Side-chain swaps in a minibinder against a MarR-type protein

The target is an HTH marR-type domain-containing protein.

Target sequence: MSTQGPGQALFAFVRHWSRRTAGVADQGRLVLVGEAVHSLAERGAETTVNAIAVEIGLDQSGASRLVKAAIEAGHLAMEASRSDGRRREVSLTAAGRSMLDQAHRWQEQVFDQLTDGWSEKRRSEFQRAMSDLIDRSHLLHAP

Starting binder sequence: SEKERRERDQEGFVKVLDSFLEKLEAKEKVSAFEAISVYELFNEVFPKMSPKKQKEVLEKIQKAKKKLQ

A model of the two together, with the target as the first chain:
């Protein structure tokens, strides 16, 4: 039995699932940008291409190309900001929301399979721990 | 506005439907996830479309169905 610290285990898990986060080949990048738009909007942040670039860790040109691909796929729409008509903001369409809902549903099914036999207490403790790690990760990478 | 949001949603739906139908006509594999997503999106958006746009969507589906036969 191999000995593996919790950090090694965490990043092995990430590497395994990073290519499988949407349940559909070649849609991971569309899910990535859709999640960024969703997350920014939920926090009340502006959903400009610059904000998306920061959110997902790409430069502005990379984020712009990804946003354009998502618009062409029908998942996102570009619109003028209500506060400043010269600024362009990105929003999820019904199709974009539908894609995210299905990706999230698939992710929950995976979690249910991986945690088969866990108690509700263990599942709750894991969820709280993961939320804490996600929050702390944002603090580690804050400028 | 709500009207502008509905229009963007309908445009996005049509793009997704066109892409899906093209995959079927090309005999590309379509996952159950993708098929369910298209089905649920259809149920959400199609009833809100104008009768003219609904007719256009149904014609697209019929044209694709005919090519698959």
């Amino acid at each position: 039995m191999s000995t593996q610290g919790p950090g090694q285990a965490l990043f092995a898990f990430v590497r395994h699932w990073s290519r499988r986060t949407a349940g559909v080949a070649d849609q991971g990048r569309l899910v990535l940008v859709g999640e960024a738009v969703h997350s920014l909007a939920e926090r009340g942040a502006e959903t400009t291409v610059n904000a998306i670039a920061v959110e997902i860790g790409l430069d502005q040109s990379g984020a712009s190309r990804l946003v354009k691909a998502a618009i062409e796929a029908g998942h996102l729409a570009m619109e003028a900001s209500r506060s400043d008509g010269r600024r362009r903001e990105v929003s999820l369409t019904a199709a974009g929301r539908s894609m995210l809902d299905q990706a999230h549903r698939w992710q929950e099914q995976v979690f249910d399979q991986l945690t088969d036999g866990w108690s509700e207490k263990r599942r709750s403790e894991f969820q709280r721990a993961m939320s804490d790690l996600i929050d702390r990760s944002h603090l580690l990478h804050a400028p | 506005s709500e009207k502008e949001r509905r229009e963007r949603d309908q445009e996005g739906f049509v793009k997704v439907l066109d892409s899906f139908l093209e995959k079927l006509e090309a005999k590309e594999k379509v996952s159950a996830f993708e098929a369910i997503s298209v089905y649920e999106l259809f149920n959400e958006v199609f009833p809100k479309m104008s009768p003219k746009k609904q007719k256009e969507v149904l014609e697209k589906i019929q044209k694709a169905k005919k090519k698959l036969q």

Every structure and effect described here comes from a computational prediction of the interface, and none has been measured.

The first step applies E40G to the starting design, which serves as the template, meaning the best design so far. E40, on binder helix 2, hydrogen-bonds to target Q102 and forms a salt bridge with target R105. The swap is predicted to be tolerated, and the template stays. Glycine keeps no steady contact, so these polar links seem to contribute little.

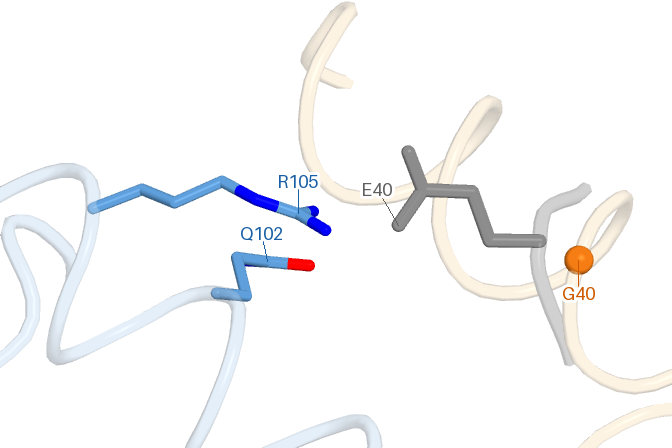
E40G near target Q102 and R105, with the old side chain in gray, the new residue in orange and target residues in blue. Here and below, any dashes link polar atoms that lie close in one sampled model; the description keeps to bonds found in a majority of the models.

Next comes G12E, on helix 1, where the glycine just grazes target G74 and A95. The variant ranks far worse. It cannot be placed on the target with confidence, perhaps because the helix lies too close here to fit a long, charged side chain.

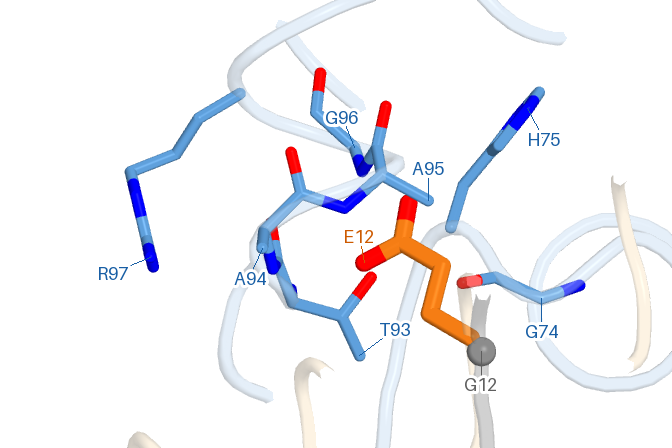
G12E overlaid on the template's pose, with target G74, H75 and T93 through R97.

D9E lengthens an aspartate that rests against target A94, hydrogen-bonds to its backbone and pairs with target R97. This is predicted to be severely damaging, and no reliable binding mode emerges. The charge is unchanged, which suggests that these contacts depend on aspartate's shorter reach.

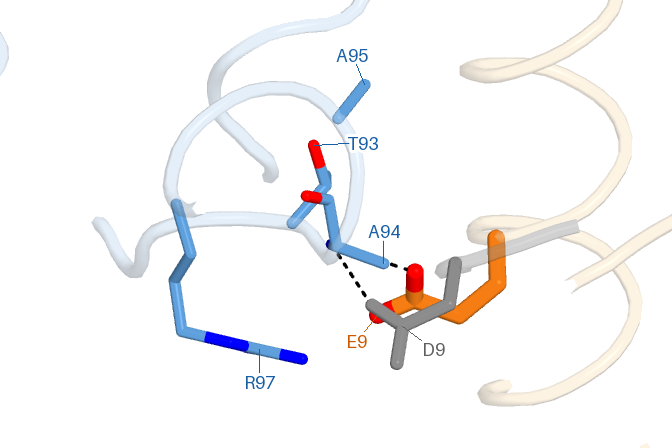
D9E beside target T93, A94, A95 and R97.

E40Y puts an aromatic ring in place of the glutamate that reaches target Q102 and R105. The ranking hardly moves, and the swap is not kept. The tyrosine only brushes target S98, while binder S37 loses its hydrogen bonds to that serine at no evident net cost.

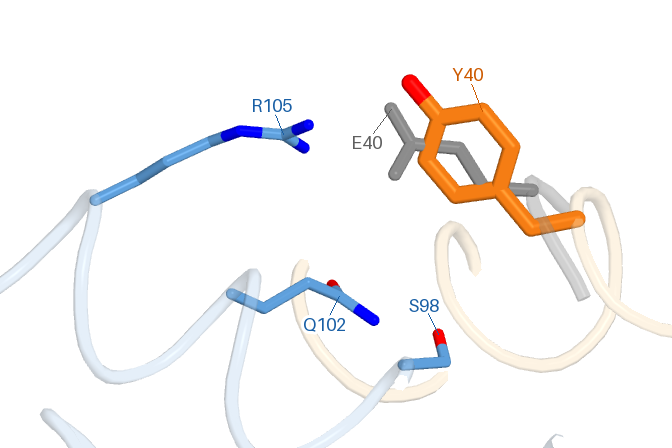
E40Y with target S98, Q102 and R105.

V16M changes a helix 1 valine that lightly touches target A73, H75 and A95. The design ranks far better and becomes the template. Methionine packs against target A95 and M99, probably because its longer, flexible chain reaches nonpolar surface that valine leaves uncovered. Helix 2 gains too: binder F33 now meets target M99, and the F33 backbone and binder S37 hydrogen-bond to target Q102, although the S37 backbone releases target S98.

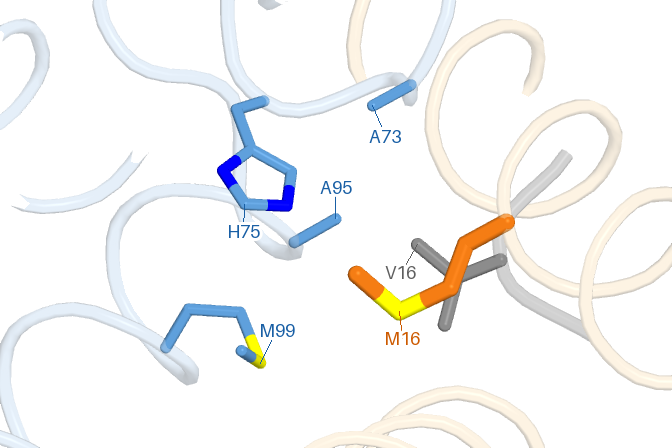
V16M among target A73, H75, A95 and M99.

The following step combines S37Y and V45I. Binder S37 hydrogen-bonds to target S98 and Q102, while binder V45 skims target A94. Together the swaps are predicted to be highly damaging, leaving the binder's position uncertain. A bulky ring at a snug polar site is a plausible cause, but the two effects cannot be separated.

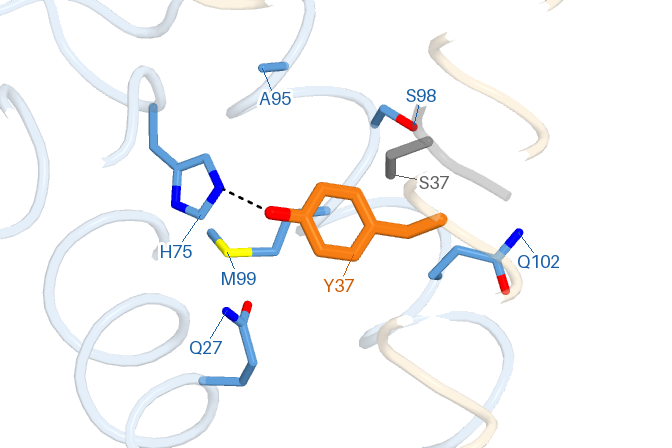
S37Y facing target residues including S98, M99 and Q102.

R8Y and K15E are tried together on helix 1. Binder R8 lies against target A77 and forms a salt bridge with E79; binder K15 hydrogen-bonds to the backbone of target I71 and contacts E72 and G74. The pair ranks far worse, with no dependable placement. Glutamate cannot donate lysine's hydrogen bond and may repel target E72, though the tyrosine could also contribute.

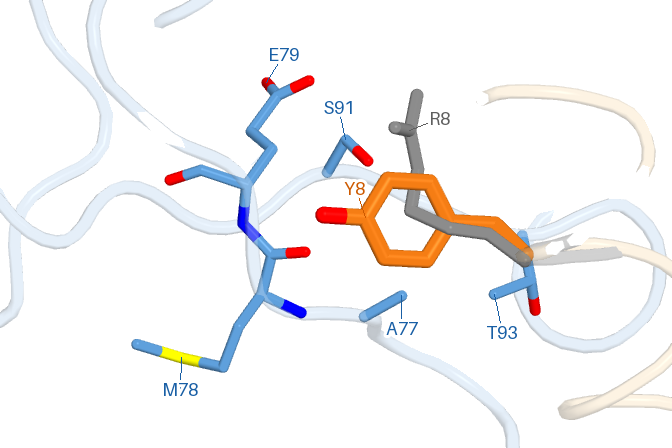
R8Y overlaid on the template's pose, near target A77, M78 and E79.

K66E reverses a charge on helix 3, at a residue with no lasting target contact. It is predicted to be tolerated but is not carried forward. The glutamate also stays clear of the target, which likely explains the neutral result.

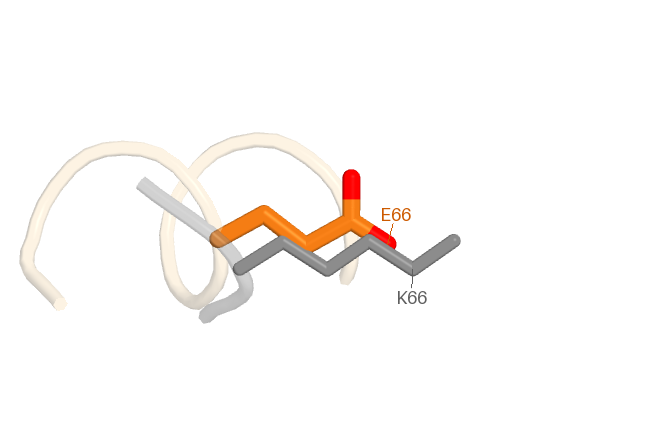
K66E, with no target residue near enough to draw.

Q62E adds a negative charge to the same helix, replacing a glutamine that does not engage the target. The variant ranks level with the template, which stays. The new side chain finds no partner either, and is presumably too distant to matter.

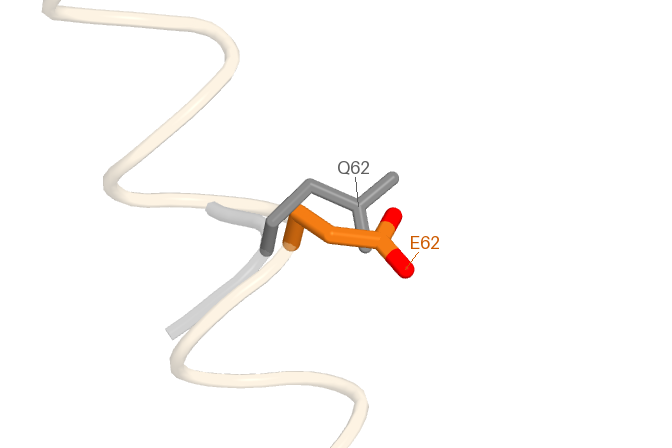
Q62E, with no target residue within drawing range.

I36Y and S37N alter neighbors on helix 2. The isoleucine leans on target Q102, and the serine hydrogen-bonds to target S98 and Q102. This combination ranks far worse and yields no trustworthy complex. Both side chains grow, so crowding around target Q102 is possible, with either swap or both responsible.

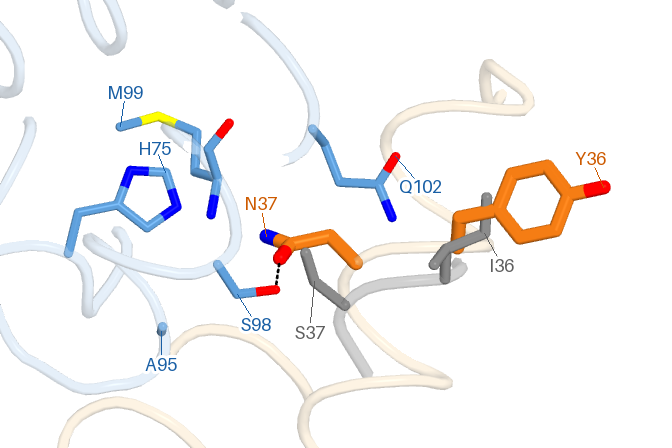
I36Y and S37N near target A95, S98, M99 and Q102.

Another step pairs R8I with S19G. Binder R8 contacts target A77 and pairs with target E79, whereas binder S19 has no steady partner. The change is predicted to be advantageous, and both swaps enter the template. Isoleucine packs against target E79, and binder R5 gains hydrogen bonds to target S91 and the L92 backbone; the glycine remains out of contact. The arginine's salt bridge appears dispensable, but neither swap can be credited alone.

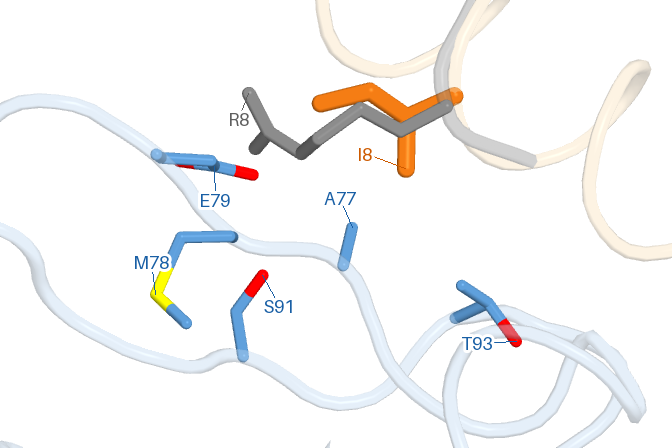
R8I with target A77, M78, E79, S91 and T93.

I36N puts a small amide where isoleucine rests on target Q102. It ranks better and is carried forward. Asparagine hydrogen-bonds to that glutamine, suggesting that a polar partner suits it more than a hydrocarbon does. Binder R5 loses its recent bonds to target S91 and L92, so these seem inessential.

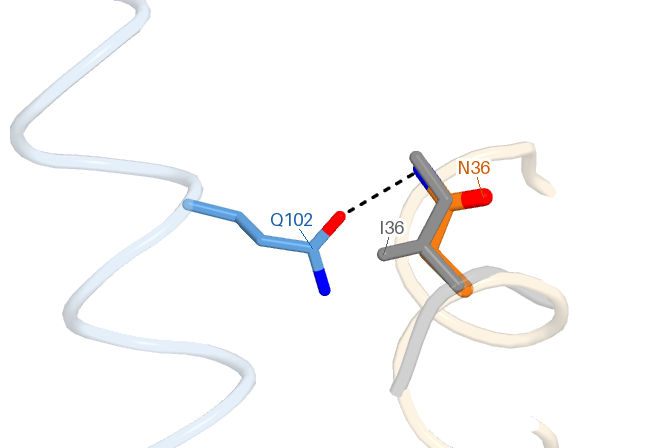
I36N beside target Q102.

E34A and S37H come next. Binder E34 makes glancing contact with target Q27 and M99, and binder S37 still bonds to target S98 and Q102. The result ranks far worse. Alanine has no steady contact, while histidine presses against target A95, S98 and M99 and hydrogen-bonds to S98 and the A95 backbone. Binder F33 and E40 gain contacts with target Q27 and R105, respectively.

Helix 1, however, suffers: binder M16 loses its packing, binder K15 loses its bond to target I71, and binder R5 approaches the like-charged target R97. The histidine may wedge that helix away, though E34A could share the blame. New local contacts need not add up to a better interface.

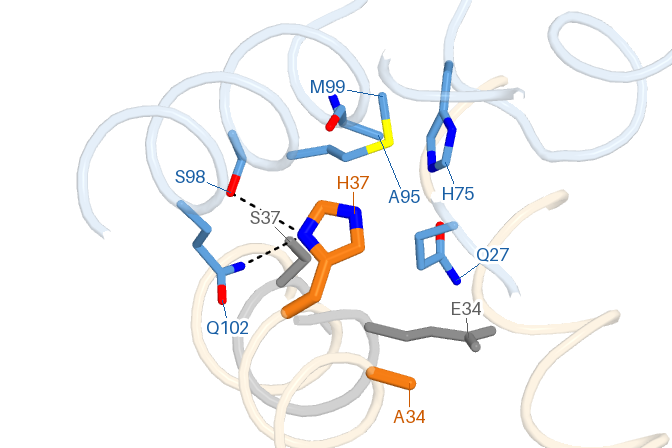
S37H and E34A with target residues including Q27, A95, S98 and M99.

F33K and L41A replace two hydrophobic residues on helix 2. The phenylalanine packs against target M99, Q102, A103 and W106, with its backbone bonded to Q102, and the leucine covers target A94 and A95. The swaps are predicted to be strongly damaging, and the binder finds no convincing position. Lost nonpolar packing at either site or both is the likely reason.

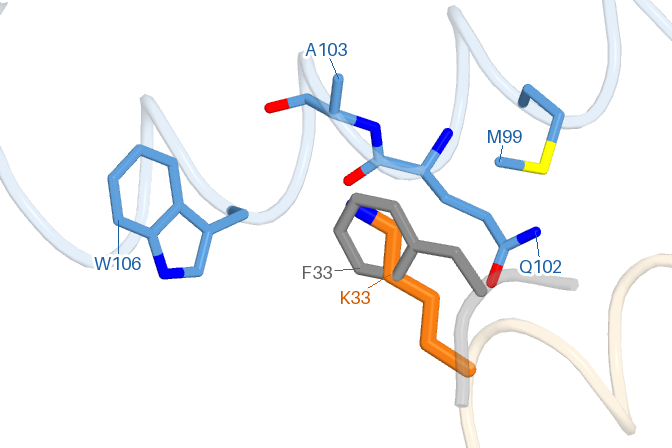
F33K overlaid on the template's pose, with target M99, Q102, A103 and W106.

D9S and L41I both involve residues lying against target A94. The aspartate also bonds to its backbone and to target R97, and the leucine also touches target A95. This variant ranks far worse, with no well-defined docking. Serine cannot form the salt bridge, and isoleucine branches closer to the backbone than leucine, so either could spoil the fit.

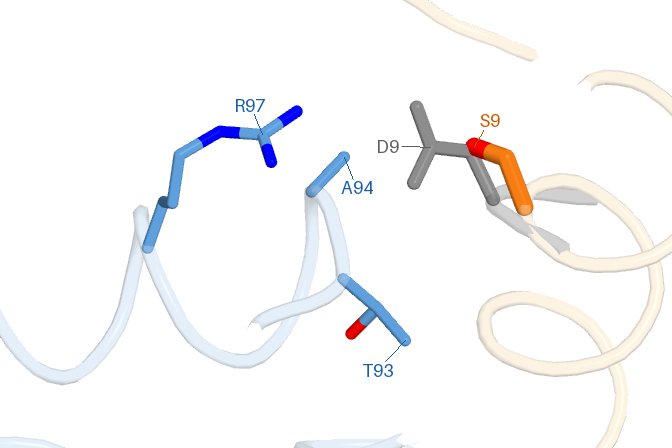
D9S overlaid on the template's pose, near target T93, A94 and R97.

E40G is then tried on the current template, where the glutamate hydrogen-bonds to target S98. It is predicted to be tolerated, leaving the template unchanged. Glycine has no steady contact, while binder R5 pairs with target E79, bonds to the target L92 backbone and nears target R97. As with the earlier glycine and tyrosine, the side chain at binder position 40 seems to matter little.

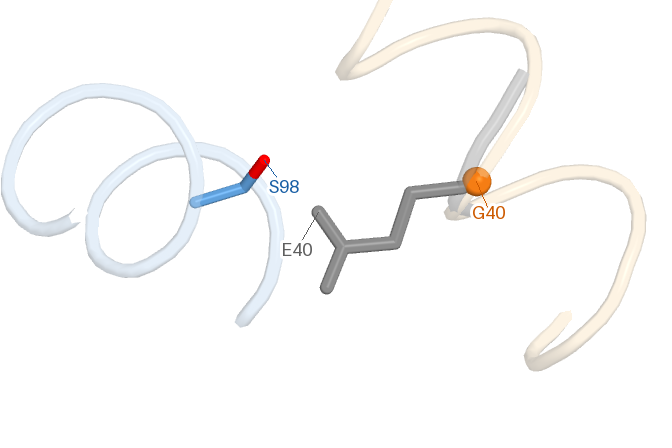
E40G beside target S98.

The best design overall carries R8I, V16M, S19G and I36N. It ranks far better than the start, and its interface is predicted with confidence.

Final binder sequence: SEKERREIDQEGFVKMLDGFLEKLEAKEKVSAFEANSVYELFNEVFPKMSPKKQKEVLEKIQKAKKKLQ

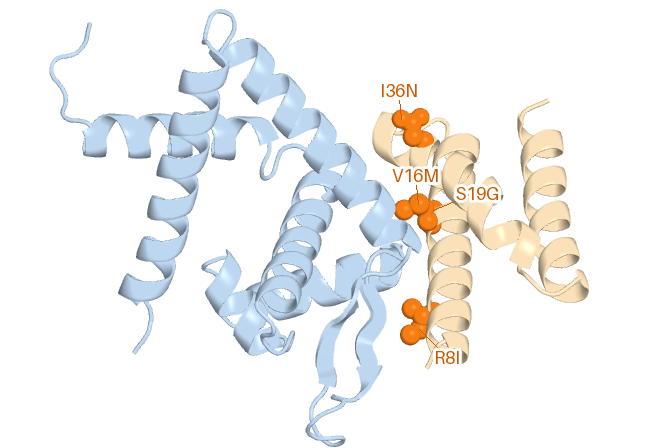
The whole final complex, with the target in pale blue, the binder in pale orange and side chains that differ from the start as orange spheres.

The predictions favor a binder whose first two helices cover the target stretch from A94 to W106. Hydrophobic packing comes from a long side chain at binder 16, where methionine reaches target A95 and M99, from phenylalanine at 33 against target M99, A103 and W106, and from leucine at 41 over target A94 and A95. Short polar side chains complete the fit: aspartate at binder 9 for target A94 and R97, asparagine at 36 for target Q102, and serine at 37 for target S98 and Q102. Binder K15 adds a bond to the target I71 backbone. Single swaps support the choices at 9, 16 and 36, while those at 15, 33, 37 and 41 rest on paired swaps and modelled contacts.

Binder positions 40, 62 and 66 accept the swaps tried, and position 8 need not be charged. The predictions argue against replacing binder G12 with a large charged residue or lengthening D9 and, less certainly, against enlarging S37, reversing the charge of K15 or giving up the hydrophobic packing of F33 and L41.